Researcher: The surface this nanobody covers is a helical stretch and the C-terminal end of coiled-coil-helix-coiled-coil-helix domain-containing protein 7, from Opiinae.

The target sequence is: MAKNKSEIETVRQEAILKNPCFEESEGTRKCLEKNVYDRKPCFLYFENFKRCKQFWNIVKWTRRSEGIEPELPPPDERKKIKAEFMQKLHGQ

The starting nanobody is: QVQLQESGGGSVQAGGSLRLSCVASGSVSGIKRTDWYRQAPGKQRELVAGIWSGGSTTYGDFVKGRFTISRDNAKNTVYLQMDSLKPEDTAVYYCAALVVSPDLTLAFYWGHGTQVTVSS

How do they meet?

Modeller: All structures and binding effects here are predicted, not measured. Numbering runs sequentially along each chain, without an antibody scheme. The binder's CDR3 lies along target Gln54, Ile58 and Trp61. Its CDR1, CDR2 and framework meet target Thr62, Glu66 and the end of the chain from Phe85 onward.

Researcher: The first step edits binder glycine 54 to glutamine. True or false: predicted binding falls below that of the starting design, our incumbent.

Modeller: False; it is predicted to bind better and becomes the incumbent. In CDR2, glycine only grazes target Gly91 and Gln92, while glutamine rests against Lys88 and Gly91. A long, neutral polar side chain plausibly suits the reach to this polar tail.

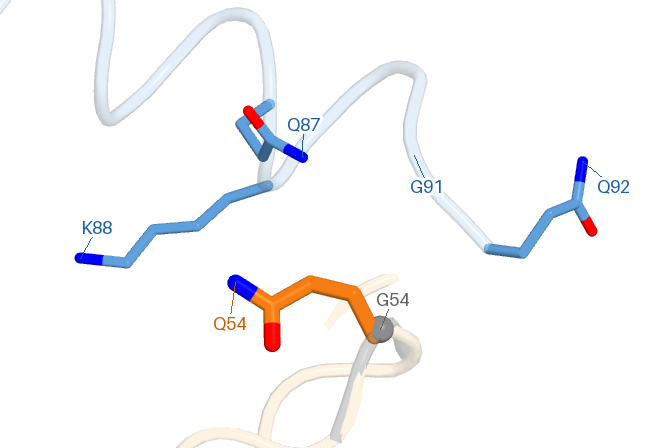
Glycine 54 to glutamine near target Gln87, Lys88, Gly91 and Gln92, with old side chains gray, new ones orange and target residues blue. These views use one predicted model apiece and draw its polar contacts as dashes; the discussion ignores those that don't recur across predictions.

Researcher: Next come arginine 33 to glutamate, tryptophan 52 to phenylalanine and threonine 105 to histidine. Would dropping this variant mean missing a better binder?

Modeller: No; predicted binding declines sharply, and no reliable placement emerges. In the incumbent, CDR1's Arg33 forms a salt bridge with target Glu66 and a hydrogen bond with Ser65. Binder Trp52 lies against target Thr62, Phe85 and Lys88, while binder Thr105 skims target Gln54. Glutamate facing Glu66 could be repulsive, but this step cannot separate the edits.

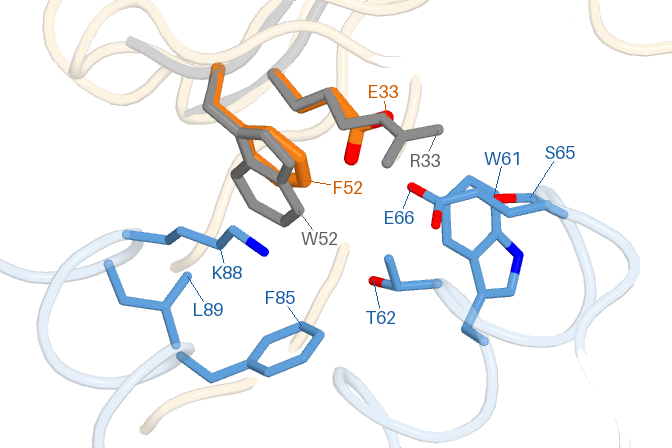
Arginine 33 to glutamate and tryptophan 52 to phenylalanine, laid onto the earlier pose near target Thr62, Ser65, Glu66 and Phe85.

Researcher: Could proline 102 to arginine boost binding?

Modeller: No, predicted binding stays about level, so proline remains. Either residue at this CDR3 position only brushes target Arg51, which may be why neither shape nor charge matters much.

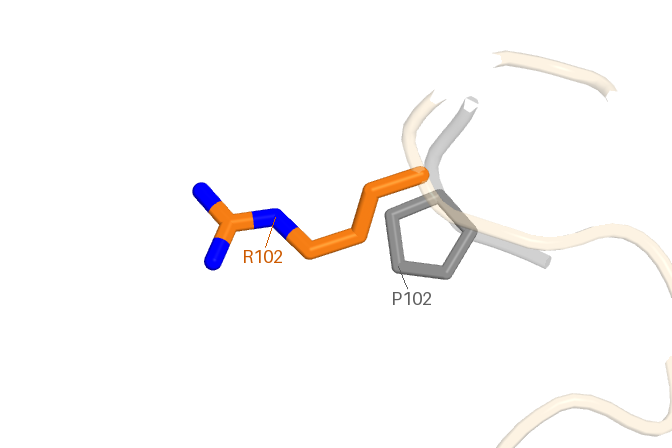
Proline 102 to arginine, with no target residue close enough to draw.

Researcher: What affinity change is expected for tryptophan 52 to phenylalanine alone?

Modeller: None to speak of, and tryptophan stays. The modelled pose shifts, with the smaller CDR2 ring keeping target Thr62 and Phe85 and exchanging Lys88 for Leu89. Either aromatic seems able to cover this patch, so this edit alone doesn't explain the second step's loss.

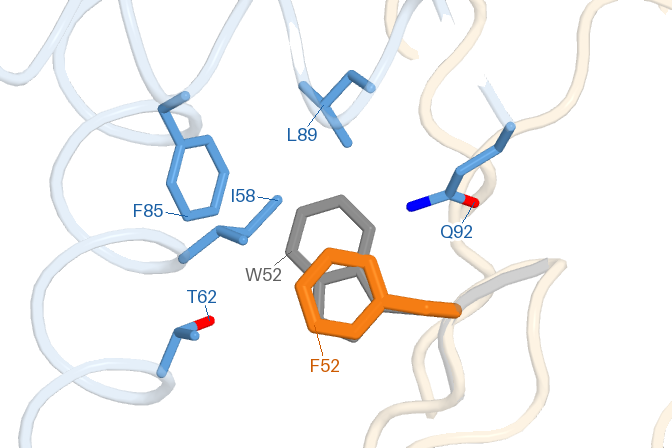
Tryptophan 52 to phenylalanine near target Thr62, Phe85 and Leu89, with the old binder laid onto the new pose.

Researcher: True or false: with glutamine 54 to aspartate, serine 56 to asparagine and leucine 104 to phenylalanine, the binder no longer matches the incumbent.

Modeller: True, it is predicted to bind less well. Aspartate only grazes target Lys88, giving up glutamine's fit there and at Gly91. Position 56 stays marginal to Lys88. In CDR3, Leu104 nestles against target Gln54, Phe55 and Ile58, whereas phenylalanine here just skims Arg51 and Gln54. Binder Lys32 gains a hydrogen bond to the backbone of target Gly91, but the looser fit at both sites may outweigh it.

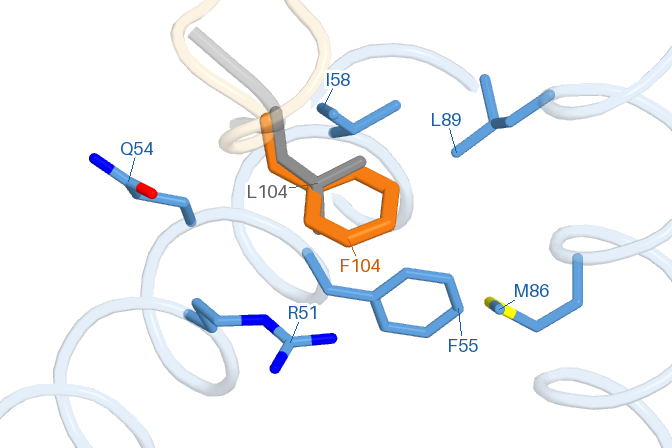
Leucine 104 to phenylalanine near target Arg51, Gln54, Phe55 and Ile58.

Researcher: Take arginine 33 to proline, serine 53 to asparagine and phenylalanine 108 to tyrosine. Would I miss a better binder by skipping it?

Modeller: No; predicted binding is far poorer, with no dependable pose. Proline cannot form arginine's salt bridge and also constrains the backbone. In the incumbent, Ser53 lightly touches target Lys88 and Gln92, and Phe108 leans on target Trp61. Any of these edits could contribute.

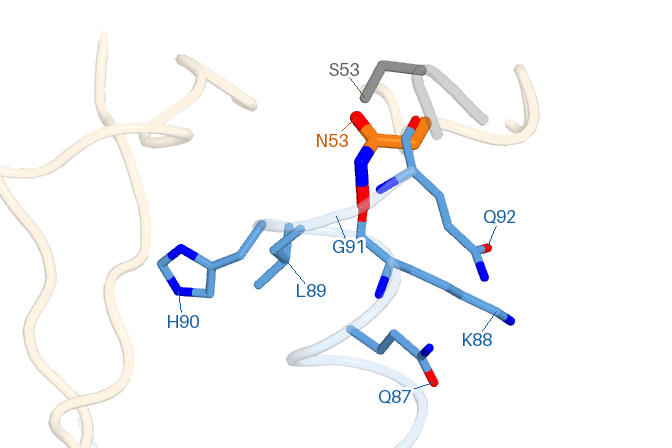
Serine 53 to asparagine beside target Gln87 through Gln92.

Researcher: Could serine 56 to arginine strengthen binding?

Modeller: No, it is predicted to weaken it, and the placement becomes uncertain. This CDR2 serine sits at the fringe of target Lys88. A bulky positive side chain beside that lysine may be unwelcome, though the contacts cannot confirm it.

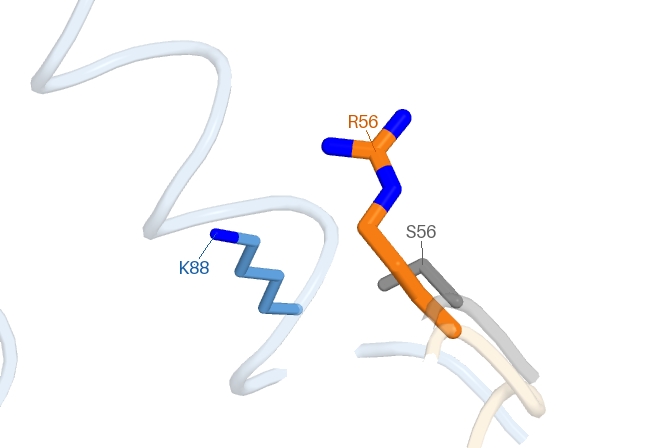
Serine 56 to arginine beside target Lys88.

Researcher: What is the expected change for lysine 32 to leucine, tryptophan 52 to threonine and glutamine 54 to serine?

Modeller: A large decrease, without a trustworthy pose. The incumbent's Lys32, in CDR1, lies against target Leu89 and hydrogen bonds to its backbone. Leucine has no side-chain donor, threonine lacks a ring to cover target Phe85, and serine has less reach toward Lys88. These possible costs come entangled.

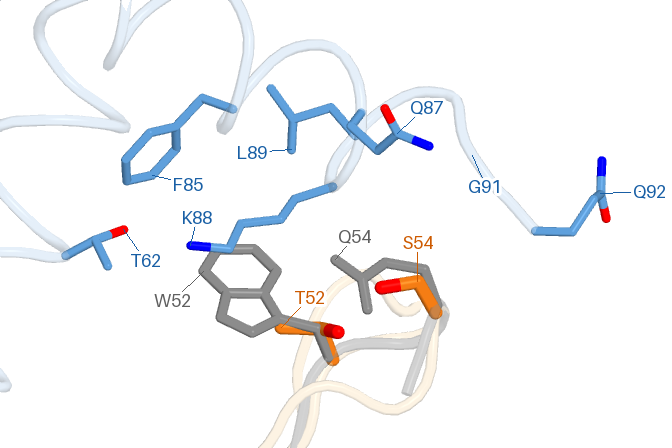
Tryptophan 52 to threonine and glutamine 54 to serine, laid onto the earlier pose near target Thr62, Phe85, Lys88 and Gly91.

Researcher: True or false: lysine 32 to tyrosine, serine 53 to asparagine and leucine 106 to valine together bind less well than the incumbent.

Modeller: True, far less well by prediction, and no pose is convincing. Tyrosine replaces the lysine that engages target Leu89, asparagine adds bulk beside the tail, and valine shortens a CDR3 side chain resting on target Ile58. Both variants lacking Lys32 fare badly, but neither isolates it.

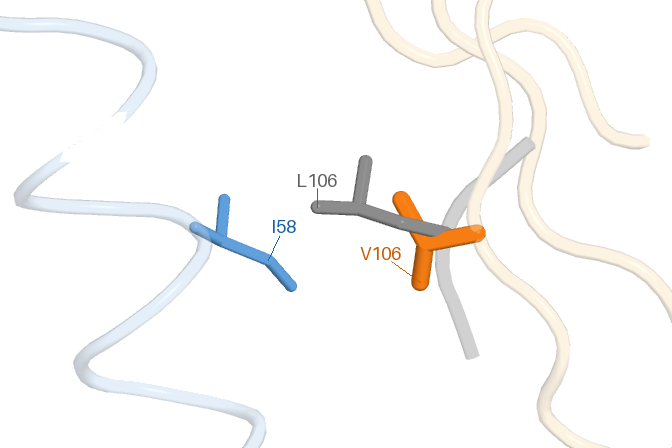
Leucine 106 to valine, laid onto the earlier pose beside target Ile58.

Researcher: If I leave out arginine 33 to isoleucine, do I miss a better binder?

Modeller: No; predicted binding drops steeply, and the binder finds no settled position. This edit stands alone, so position 33 itself matters. Isoleucine offers neither charge for target Glu66 nor a donor for Ser65.

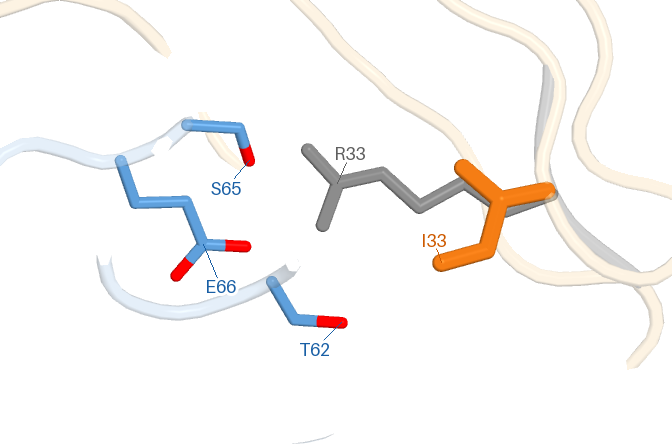
Arginine 33 to isoleucine, laid onto the earlier pose near target Thr62, Ser65 and Glu66.

Researcher: Could arginine 33 to threonine, valine 100 to leucine and proline 102 to histidine improve binding?

Modeller: No, a large loss is predicted, with the pose unresolved. The incumbent's Val100 sits against target Ile58, and its Pro102 is peripheral. Short, neutral threonine cannot replace the salt bridge to Glu66, which may be enough to explain the result and leaves the CDR3 edits unjudged.

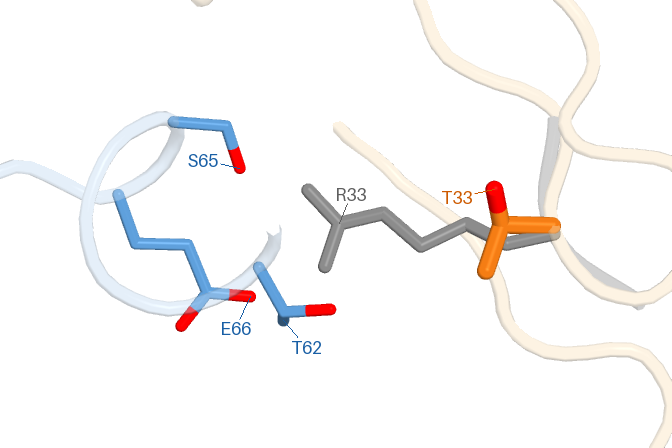
Arginine 33 to threonine, laid onto the earlier pose near target Thr62, Ser65 and Glu66.

Researcher: What affinity change is expected from glutamine 54 to serine alone?

Modeller: A decrease. Serine gives up the fit against target Lys88 and Gly91 and merely brushes Gln92. Like glycine, it appears too short, so polarity alone seems insufficient.

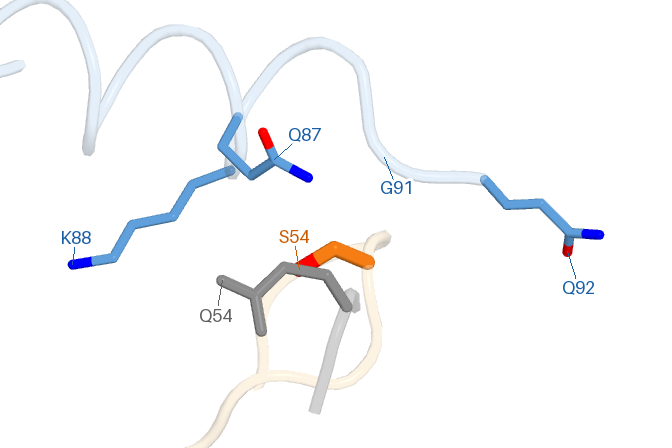
Glutamine 54 to serine near target Gln87, Lys88, Gly91 and Gln92.

Researcher: True or false: arginine 33 to tyrosine leaves the binder weaker than the incumbent.

Modeller: True, much weaker by prediction, with no credible placement. Tyrosine is large and can donate a hydrogen bond, but it is uncharged. Every replacement so far removes the positive charge facing target Glu66, which points to the salt bridge.

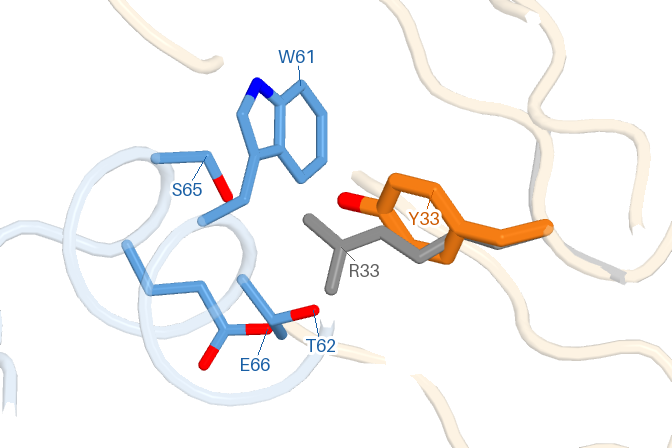
Arginine 33 to tyrosine, laid onto the earlier pose near target Trp61, Thr62, Ser65 and Glu66.

Researcher: Would passing over leucine 104 to phenylalanine, on its own, cost me a better binder?

Modeller: No, it is predicted to bind about the same, so leucine stays. The ring keeps target Gln54, Phe55 and Ile58 and also reaches Met86 and Leu89. The contacts don't explain why that brings no gain. The fifth step's decline therefore probably involves its CDR2 edits.

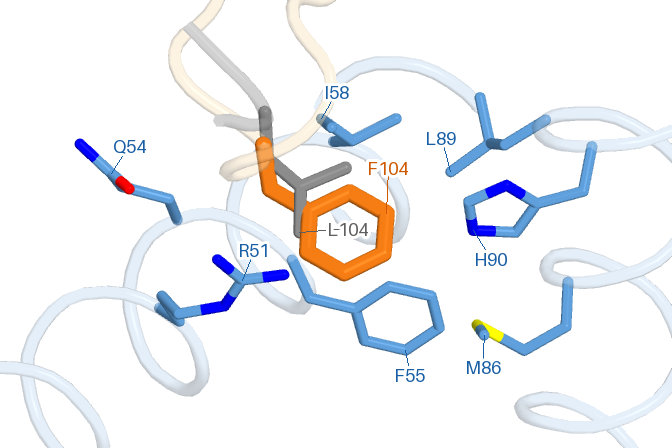
Leucine 104 to phenylalanine among target Gln54, Phe55, Ile58, Met86 and Leu89.

Researcher: Could leucine 104 to tyrosine boost binding?

Modeller: Yes, predicted binding improves, and this becomes the incumbent. Tyrosine retains leucine's partners, adds target Arg51, Leu89 and His90, and hydrogen bonds to His90. Since phenylalanine brings no gain, the hydroxyl is the likely difference, giving the ring a polar attachment at the edge of a hydrophobic patch.

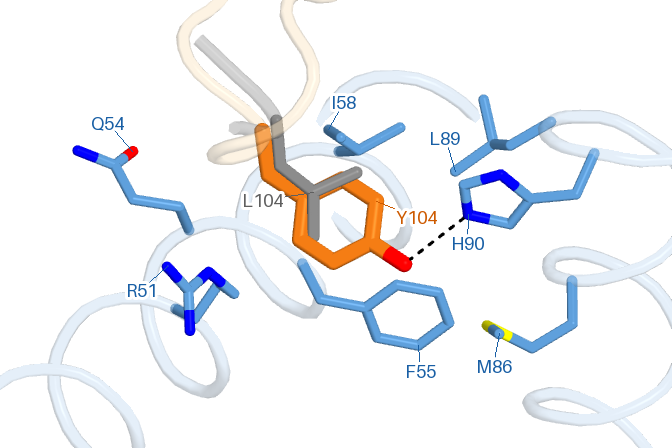
Leucine 104 to tyrosine among target Arg51, Gln54, Phe55, Ile58, Leu89 and His90.

Researcher: What is the expected affinity change for threonine 58 to histidine, leucine 106 to asparagine and phenylalanine 108 to arginine?

Modeller: A large increase, and all three edits carry forward. Histidine, in CDR2, lies against target Glu66 as threonine does. Asparagine keeps leucine's contact with target Ile58, and adds a hydrogen bond to target Gln54, a natural partner for its amide. Arg108 gives up phenylalanine's contact with target Trp61 and finds no lasting partner, while binder Arg33 loses its hydrogen bond to Ser65. The new bond may help, but the contacts don't explain so large a gain, and no single edit can be credited.

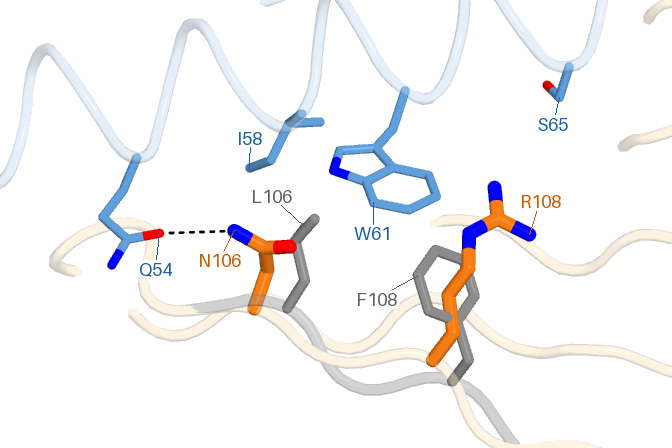
Leucine 106 to asparagine and phenylalanine 108 to arginine near target Gln54, Ile58, Trp61 and Ser65.

Researcher: Which design comes out best overall?

Modeller: That one, carrying binder Gln54, His58, Tyr104, Asn106 and Arg108. It is predicted to bind far better than the start, with a confidently modelled interface.

Its sequence is: QVQLQESGGGSVQAGGSLRLSCVASGSVSGIKRTDWYRQAPGKQRELVAGIWSQGSTHYGDFVKGRFTISRDNAKNTVYLQMDSLKPEDTAVYYCAALVVSPDYTNARYWGHGTQVTVSS

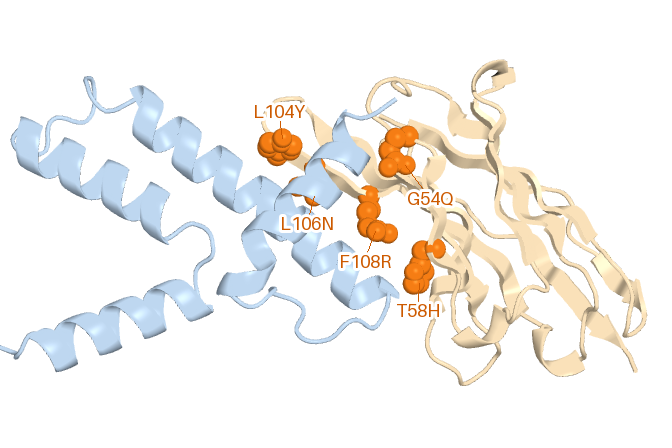
The whole final complex, with the target pale blue, the binder pale orange and side chains that differ from the start as orange spheres.

Researcher: So what does this target want from a binder?

Modeller: The predictions favor arginine at binder position 33, paired with target Glu66; that salt bridge persists even when the Ser65 bond goes. They favor an aromatic at 52 over target Thr62 and Phe85, glutamine's reach at 54 toward target Lys88, and tyrosine at 104, covering target Phe55 and Ile58 while bonding to His90. His58, Asn106 and Arg108 are supported as a set. Binder Lys32 against target Leu89 and Val100 against target Ile58 look worth keeping, though neither is tested alone.

The predictions argue against removing the positive charge at 33, shortening the side chain at 54, or placing arginine at 56 beside target Lys88.